# Designing a minibinder against a PhnB-like domain from Bacteroidales

An exposed strand edge offers backbone hydrogen bonds, but a binder that pairs with it must also accommodate the surrounding side chains. On this target, a PhnB-like domain-containing protein from Bacteroidales, those include aromatic rings close to charged groups, so the binder has to cover nonpolar surface without leaving charges stranded away from water.

Target sequence: MKLKVHLVYPGTCEEAFNLYKEALNGEIVFTFRKKEDKTFQSAETDKEKISHMVLNTQHFELAGEDANSGEIVKNGNNNKLVLSFYNPDDLHRVFNLLSKDGTIVSPLEKTFFTEAIGEIIDKYGIYWIIMMSDDNYSA

Starting minibinder, 77 residues: SAVEAELRRMKKVSVKFLVRDENGREYIAEVDQKATVRYFQENLREILQLLASHLERRSGVKVLGVDEIKVDGKLLN

Structure prediction before any mutation:
């Protein structure tokens, strides 16, 4: 059994996934665009939009798509993606990249249980919790 | 390594499905995408299901089977 994350965007899927590729040291491994369905003639403004895109990282994959024209993408408050880091330089780098042009819900802070935890909504509306792993204390 | 670099290489994948429309007409529908060699090899069944579901949803057809798969223009059997 495997869990996969599938994210829906209002036309910004590729831009978001390029940010995640940089932030997470990932690789885009699958791209299926609206124009690549040869059974349907896409509107010019939709041709380059994403029907399905997959980003692989060393540890997980993300999948995404652009909603069809006229569909409303509603960002919820009941889903959060958690990234745990073993390297604090990577944590700070990722926090800064994902928060750019987004919202810092909670700035990075040290707590009793972790050297750093913060919460952001990125430019594309995805909610991230960014924190140091507990394993960094057991070494 | 050269093997790892080849597995990460993006290739054009073309899939032809046999489909049936709402009037019972059967025809070949083609869908193209790009995938790394590794992702394609490891996820072929899931990729085919995703593409079939896309065709059924967008075009209102029923997918009856796979007619042909090509990777960078070469037939896959």
């Amino acid at each position: 059994m495997k869990l996969k994350v599938h994210l829906v965007y209002p036309g910004t899927c590729e831009e978001a996934f390029n940010l995640y590729k940089e932030a997470l040291n990932g690789e885009i491994v699958f791209t299926f665009r609206k124009k690549e369905d040869k059974t349907f003639q896409s509107a010019e403004t939709d041709k380059e939009k994403i029907s399905h895109m997959v980003l692989n990282t060393q540890h997980f994959e993300l999948a995404g798509e652009d909603a069809n024209s006229g569909e409303i993408v509603k960002n919820g408050n009941n889903n959060k993606l958690v990234l745990s880091f073993y390297n604090p330089d990577d944590l700070h780098r990722v926090f800064n990249l994902l928060s750019k042009d987004g919202t810092i819900v909670s700035p990075l802070e040290k707590t009793f249980f972790t050297e750093a935890i913060g919460e952001i909504i990125d430019k594309y509306g995805i909610y991230w919790i960014i924190m140091m792993s507990d394993d960094n204390y057991s070494a | 390594s050269a093997v790892e670099a080849e597995l990460r290489r993006m290739k054009k994948v073309s899939v032809k499905f046999l489909v049936r429309d709402e009037n019972g007409r059967e025809y070949i529908a083609e869908v193209d995408q790009k995938a790394t060699v590794r992702y394609f090899q490891e996820n072929l069944r899931e990729i085919l299901q995703l593409l079939a579901s896309h065709l059924e949803r967008r075009s209102g057809v029923k997918v009856l089977g796979v007619d042909e798969i090509k990777v960078d223009g070469k037939l896959l059997n």

Structures and binding effects here are model predictions, and experiments might show something different.

In the starting design, the binder's second strand makes backbone hydrogen bonds to target Val29, Thr31, Glu36 and Lys38. Its second helix lies across target Phe30 and Phe32 and reaches the loop from Asp37 to Phe40. Binder Arg8 and Glu46 form salt bridges with target Glu27 and Lys4, respectively. Every change below is in the binder, and each mutant is built from, and compared with, the best design so far.

## 1. Tyr39His

Tyr39, in the second helix, rests against target Val29, Phe30 and Val54. With histidine in its place, predicted affinity is lower, and tyrosine stays. No reliable bound arrangement emerges for this mutant, so its contacts are uncertain. A smaller, more polar ring probably covers this hydrophobic patch less well.

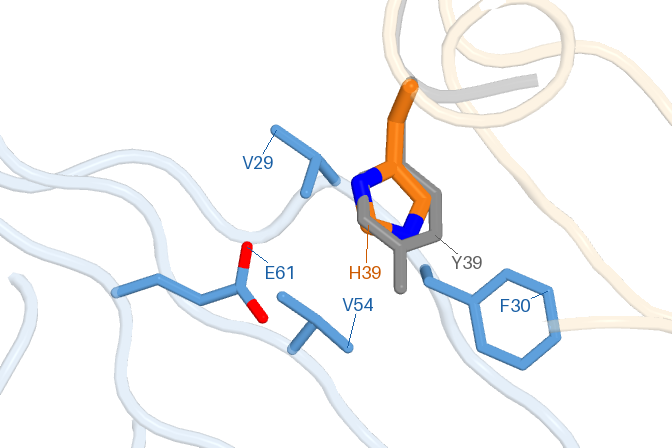
Tyr39His, with the old side chain in gray, the new one in orange, and target Val29, Phe30, Val54 and Glu61 in blue. In every panel, a dashed line is a polar contact in that particular model; only those that persist from model to model count as bonds in the text.

## 2. Ser59His

Ser59, near the end of the second helix, only grazes target Thr39. The histidine mutant ranks far higher and becomes the best design so far.

His59 hydrogen-bonds to target Asp37 and lies against both Asp37 and Phe40. Binder Ala29 now touches target Thr39 and binder Glu30 gains a backbone hydrogen bond to it, while binder Arg58 loses contact with target Phe40. Histidine likely suits this loop because it offers both a donor for the carboxylate and a flat surface for the aromatic ring.

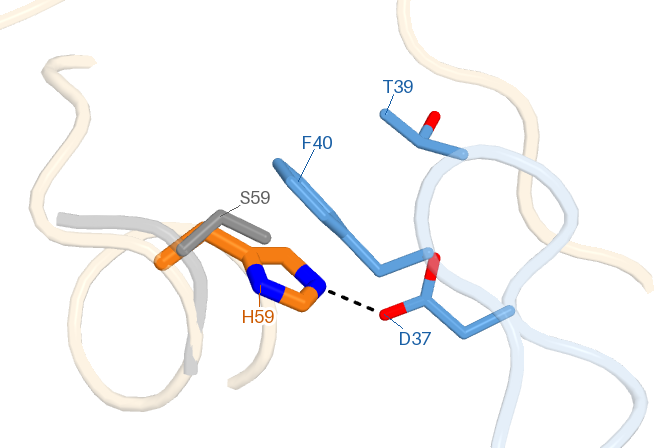
Ser59His beside target Asp37, Thr39 and Phe40.

## 3. Gln33Phe

Phenylalanine replaces Gln33, a second-strand residue that contacts target Phe30 and Phe32. Predicted affinity is higher, and the change is carried forward. Phe33 meets the same rings, and binder Ala35 gains contact with target Phe30. An aromatic side chain plausibly fits here better than an amide, which is costly to remove from water.

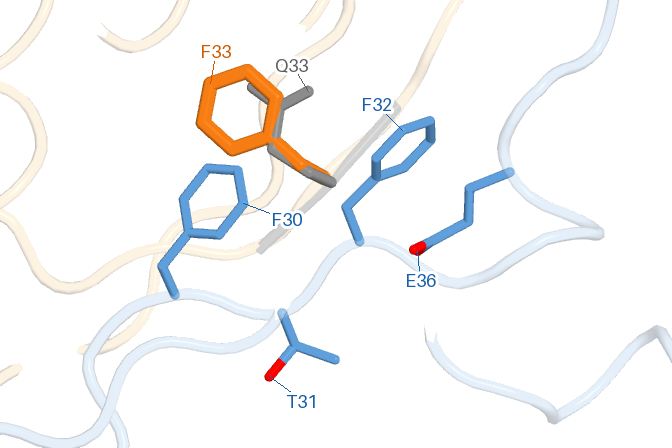
Gln33Phe with target Phe30, Thr31, Phe32 and Glu36.

## 4. Leu51Tyr

Leu51 reaches from the second helix to target Phe32. Changing it to tyrosine makes the design rank far lower, so leucine is retained. The mutant cannot be placed on the target with confidence. One possibility is that the larger ring and its hydroxyl do not fit the nonpolar space that leucine fills.

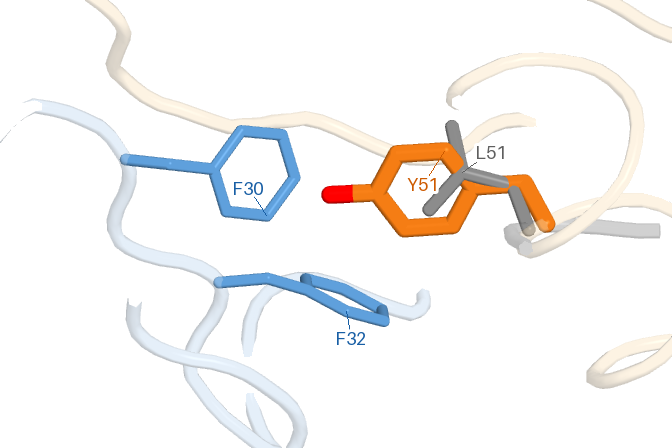
Leu51Tyr near target Phe30 and Phe32.

## 5. Tyr27Trp

Tyr27, on the second strand, brushes target Thr39 and Phe40. Tryptophan leaves predicted affinity about the same and is not adopted. Trp27 settles against target Thr39, binder Val31 reaches target Asp37, and binder His59 adds a hydrogen bond to Thr39. These additional contacts bring no evident benefit.

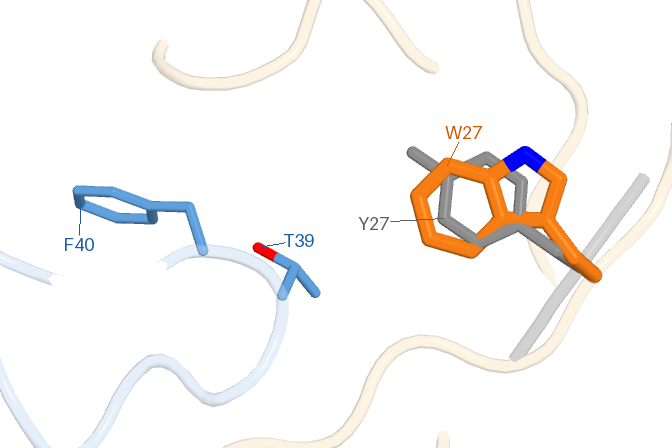
Tyr27Trp alongside target Thr39 and Phe40.

## 6. Leu50Asp

Leu50, in the second helix, contacts target Phe30 and His52, and here becomes a negatively charged aspartate. The mutant ranks about level with the best design so far, which keeps leucine. Asp50 has no lasting contact with the target. Leucine's packing therefore seems to contribute little, perhaps because the position is partly open to water.

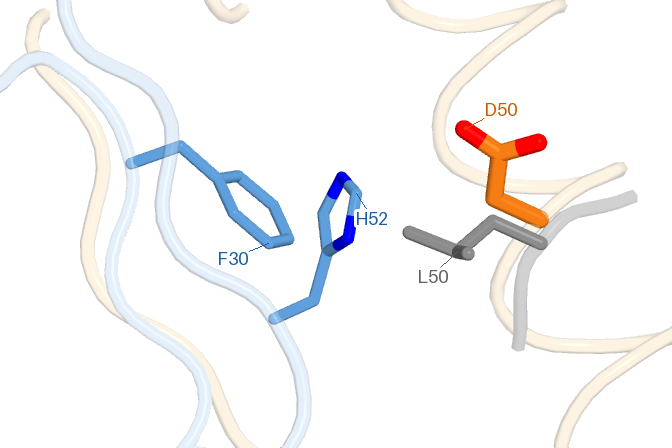
Leu50Asp with target Phe30 and His52.

## 7. Tyr27Trp and Ala29Asn

Both changes lie on the second strand, where Tyr27 skims target Thr39 and Phe40 and Ala29 sits against Thr39. Predicted affinity is essentially unchanged, and neither is kept. This time Trp27 makes no persistent target contact, while Asn29 still meets Thr39. The larger side chains apparently find nothing more to hold.

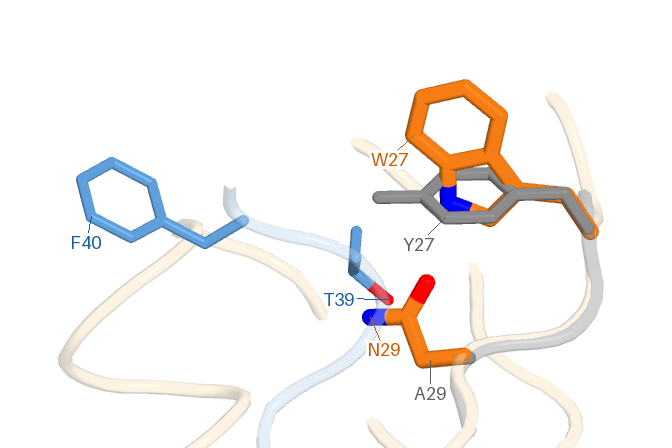
Tyr27Trp and Ala29Asn near target Thr39 and Phe40.

## 8. Tyr27Leu and Asp32Gln

Leucine replaces Tyr27, at the fringe of target Thr39 and Phe40, and glutamine replaces Asp32 on the same strand. Asp32 touches target Glu36 and Lys38, pairing with the backbone of the former and forming a salt bridge with the latter. The mutant ranks about the same, and both changes are set aside.

Gln32 loses the salt bridge but preserves the packing and backbone hydrogen bond. Leu27 hardly reaches target Thr39, and binder Leu55 gains contact with target Phe40. The salt bridge may be dispensable, although the paired changes could offset each other.

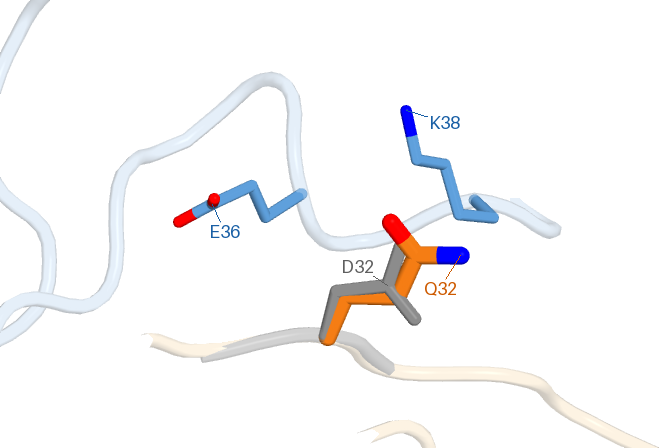
Asp32Gln beside target Glu36 and Lys38.

## 9. Ala35Asp

Ala35, on the second strand, lies against target Phe30. Predicted affinity is lower with aspartate, so alanine remains. Asp35 still touches Phe30, which suggests a chemical mismatch: a carboxylate beside a nonpolar ring gives up some hydration without gaining a polar partner.

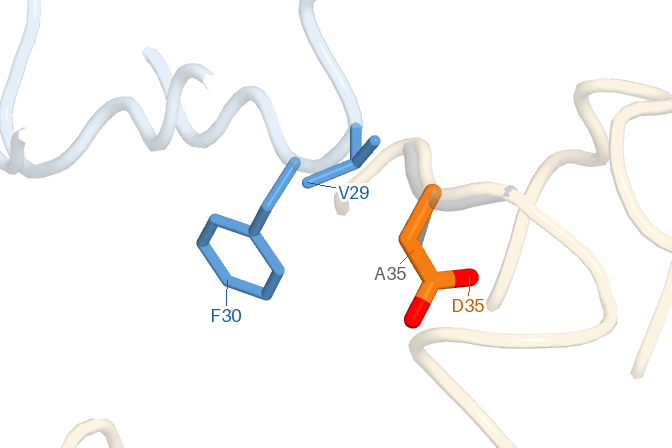
Ala35Asp next to target Val29 and Phe30.

## 10. Val31Ile and Lys34Thr

On the second strand, isoleucine replaces Val31, which contacts target Phe32, and threonine replaces Lys34, whose backbone pairs with target Thr31. This mutant ranks higher, and both changes join His59 and Phe33 in the best design so far.

The new residues keep the same partners, so the contacts do not explain the gain. Isoleucine may fill the space by Phe32 more fully, and the β-branched threonine may stabilize the strand, but neither can be credited alone.

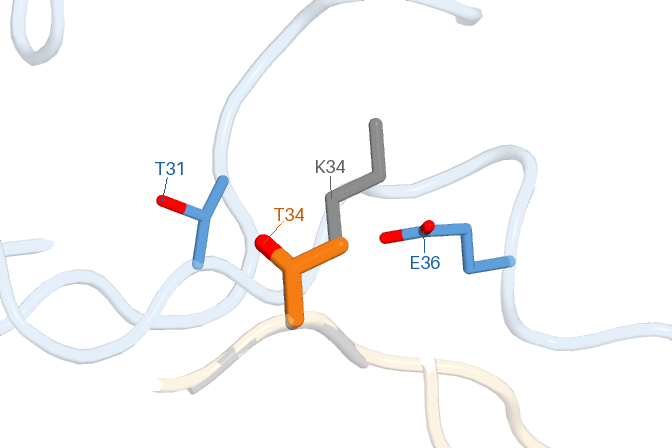
Lys34Thr with target Thr31 and Glu36.

## 11. Tyr27Arg

Tyr27 now has only a glancing contact with target Thr39. Substituting arginine gives similar predicted affinity, and tyrosine stays. Arg27 is just as loosely associated with Thr39 and forms no salt bridge with the target, so its charge appears to go unused.

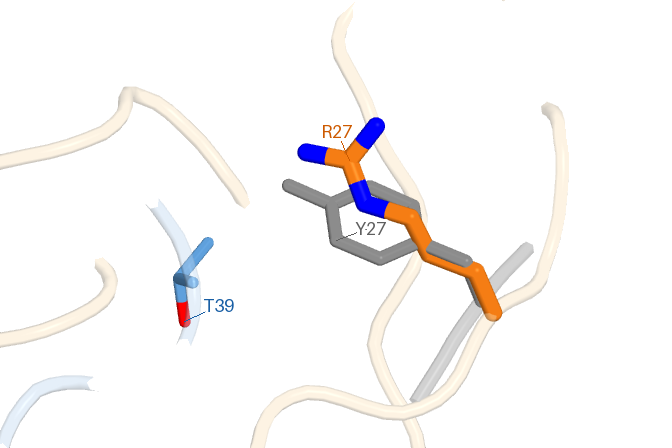
Tyr27Arg near target Thr39.

## 12. Tyr27His

Histidine takes the place of the same tyrosine at the edge of target Thr39. The ranking hardly moves, and the change is not retained. His27 has no consistent target contact, in keeping with a peripheral position where side-chain identity matters little.

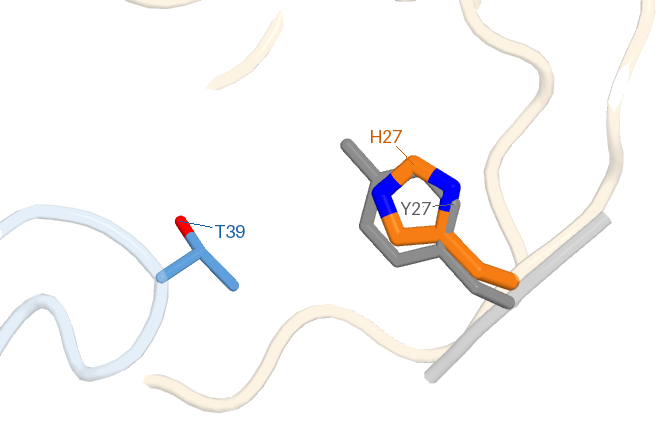
Tyr27His beside target Thr39.

## 13. Leu50Val

Leu50, which leans on target Phe30 and His52, is shortened to valine. Predicted affinity stays roughly level, and leucine is kept. Val50 holds on to His52 but no longer reaches Phe30, and binder His59 loses its packing against target Asp37. As with aspartate, contact between this position and Phe30 seems unnecessary.

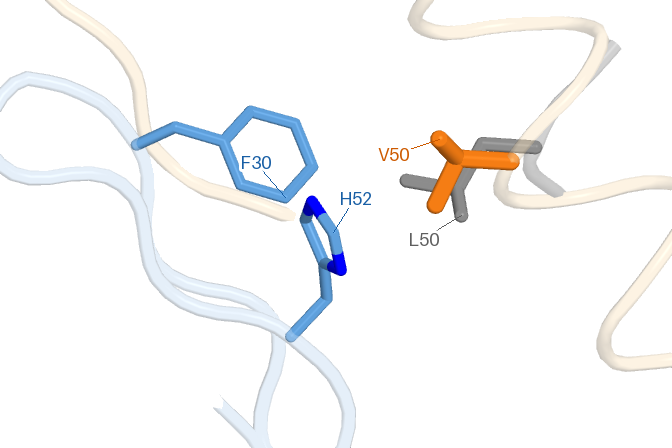
Leu50Val alongside target Phe30 and His52.

## 14. Leu55Tyr

Leu55, in the second helix, lightly touches target Asp37 and Thr39. With tyrosine there, predicted affinity is far lower, and the change is discarded.

Tyr55 presses on both residues and hydrogen-bonds to Thr39, while binder Arg8 loses its packing against target Glu27. The new local contacts do not account for the drop. The bulky ring might crowd the target loop or shift how the binder sits.

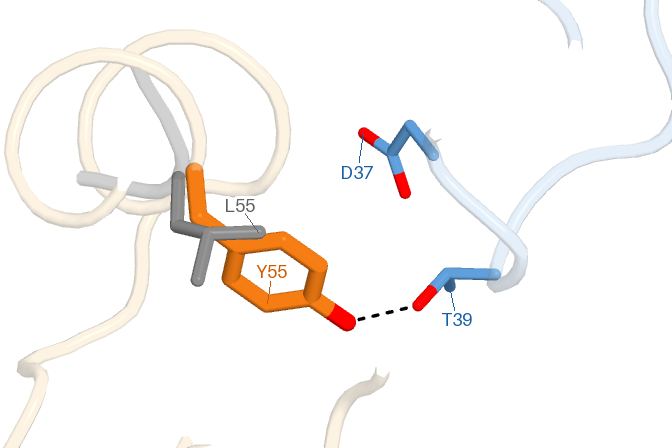
Leu55Tyr with target Asp37 and Thr39.

## 15. Thr34Gln

Thr34, bonded through its backbone to target Thr31, becomes glutamine. The two designs rank about equally, and threonine remains. Gln34 makes the same hydrogen bond, which needs no particular side chain. This suggests that β-branching is not essential here.

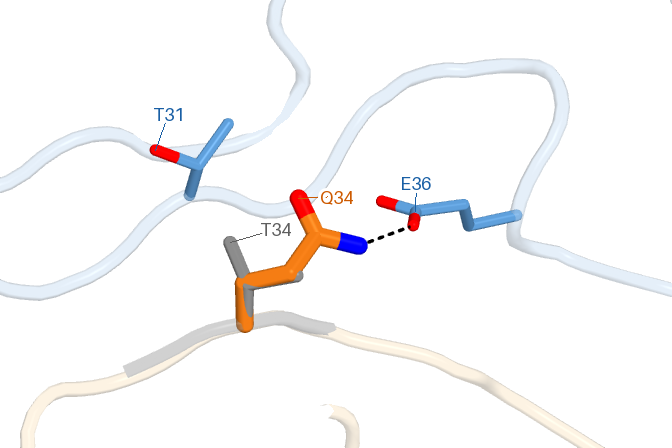
Thr34Gln near target Thr31 and Glu36.

## 16. Ile31Phe

Ile31 sits against target Phe32 and is enlarged to phenylalanine. The mutant ranks far lower, leaving isoleucine in place. Phe31 contacts target Phe32 and also Asp37. The rigid ring is probably too large for this space and may strain the nearby backbone pairing.

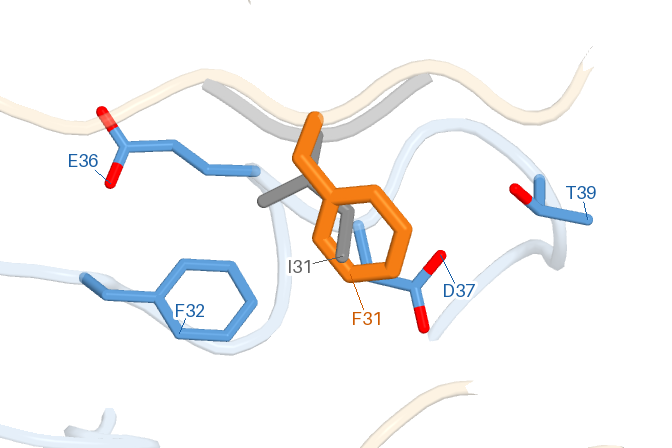
Ile31Phe among target Phe32, Glu36, Asp37 and Thr39.

## 17. Leu50Ser

A small, polar serine replaces Leu50, the neighbor of target Phe30 and His52. There is no clear difference in predicted affinity, and serine is not adopted. Ser50 makes no sustained target contact, while binder Tyr27 comes to rest on target Thr39. Together with aspartate and valine, this suggests that the interface depends little on side chain 50.

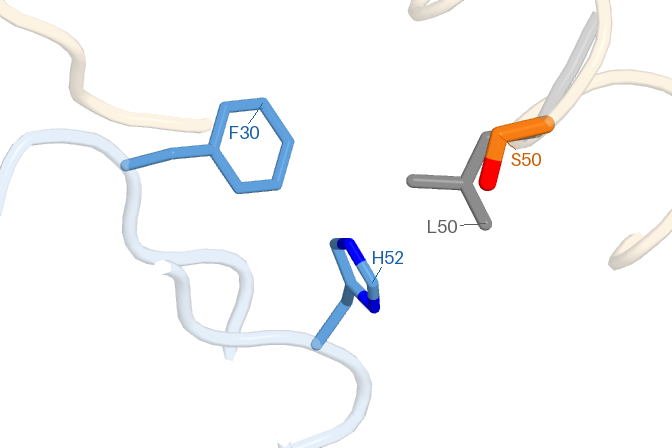
Leu50Ser beside target Phe30 and His52.

## 18. Ile31Leu

Ile31, in contact with target Phe32, is exchanged for its isomer leucine. The mutant ranks much the same, and isoleucine is retained. Leu31 touches target Phe32 and Asp37, as phenylalanine does. Touching Asp37 is thus unlikely to explain the phenylalanine result by itself, and size or shape is the more plausible cause.

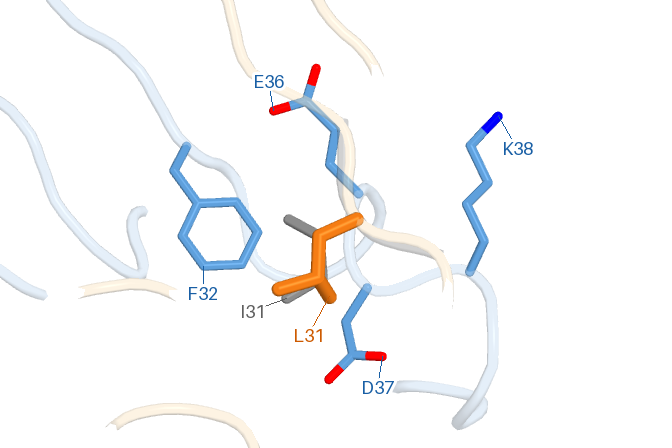
Ile31Leu with target Phe32, Glu36, Asp37 and Lys38.

## 19. Leu55Asn

Asparagine replaces Leu55, which just reaches target Asp37 and Thr39. Predicted affinity is comparable, and leucine stays. Asn55 makes only faint contact with Asp37. Because a polar residue of similar size is tolerated, tyrosine's penalty probably comes from its bulk.

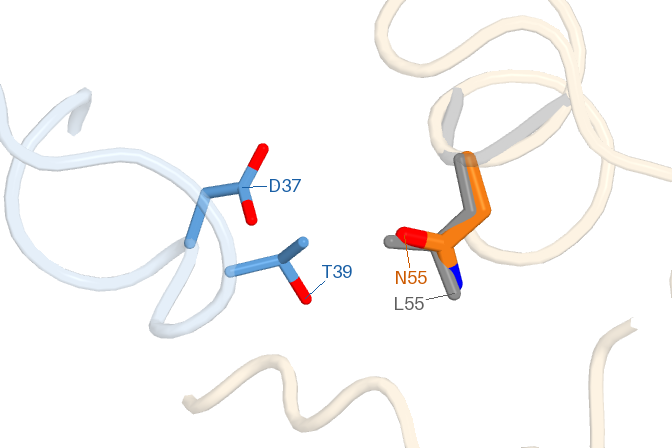
Leu55Asn near target Asp37 and Thr39.

## The resulting design and what the target favors

The best design overall is mutant 10, which carries Val31Ile, Gln33Phe, Lys34Thr and Ser59His. It ranks far higher than the starting design, and its interface is predicted with confidence.

Final sequence: SAVEAELRRMKKVSVKFLVRDENGREYIAEIDFTATVRYFQENLREILQLLASHLERRHGVKVLGVDEIKVDGKLLN

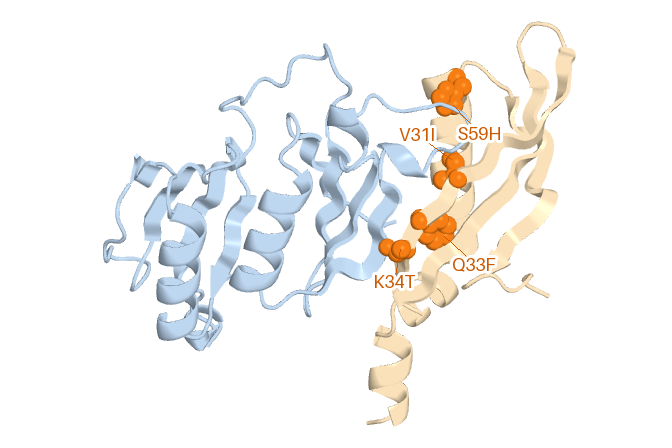
The final complex, with the target in pale blue, the binder in pale orange, and side chains that differ from the start as orange spheres.

The predictions favor a binder strand that pairs with the target backbone through positions 30, 32, 34 and 36, supported by hydrophobic cover for target Phe30 and Phe32. On the binder, that cover is best supplied by phenylalanine at 33, tyrosine at 39, leucine at 51 and a medium-sized aliphatic residue, isoleucine or leucine, at 31. At the target loop they favor histidine at binder position 59, which hydrogen-bonds to Asp37, lies against Phe40 and gives the largest predicted gain.

Binder positions 27 and 50 tolerate varied side chains, and 34 accepts glutamine as readily as threonine. The changes to avoid are histidine at 39, a negative charge at 35 and, above all, bulky aromatic rings at 31, 51 and 55, where predicted affinity is far lower even when the ring adds contacts.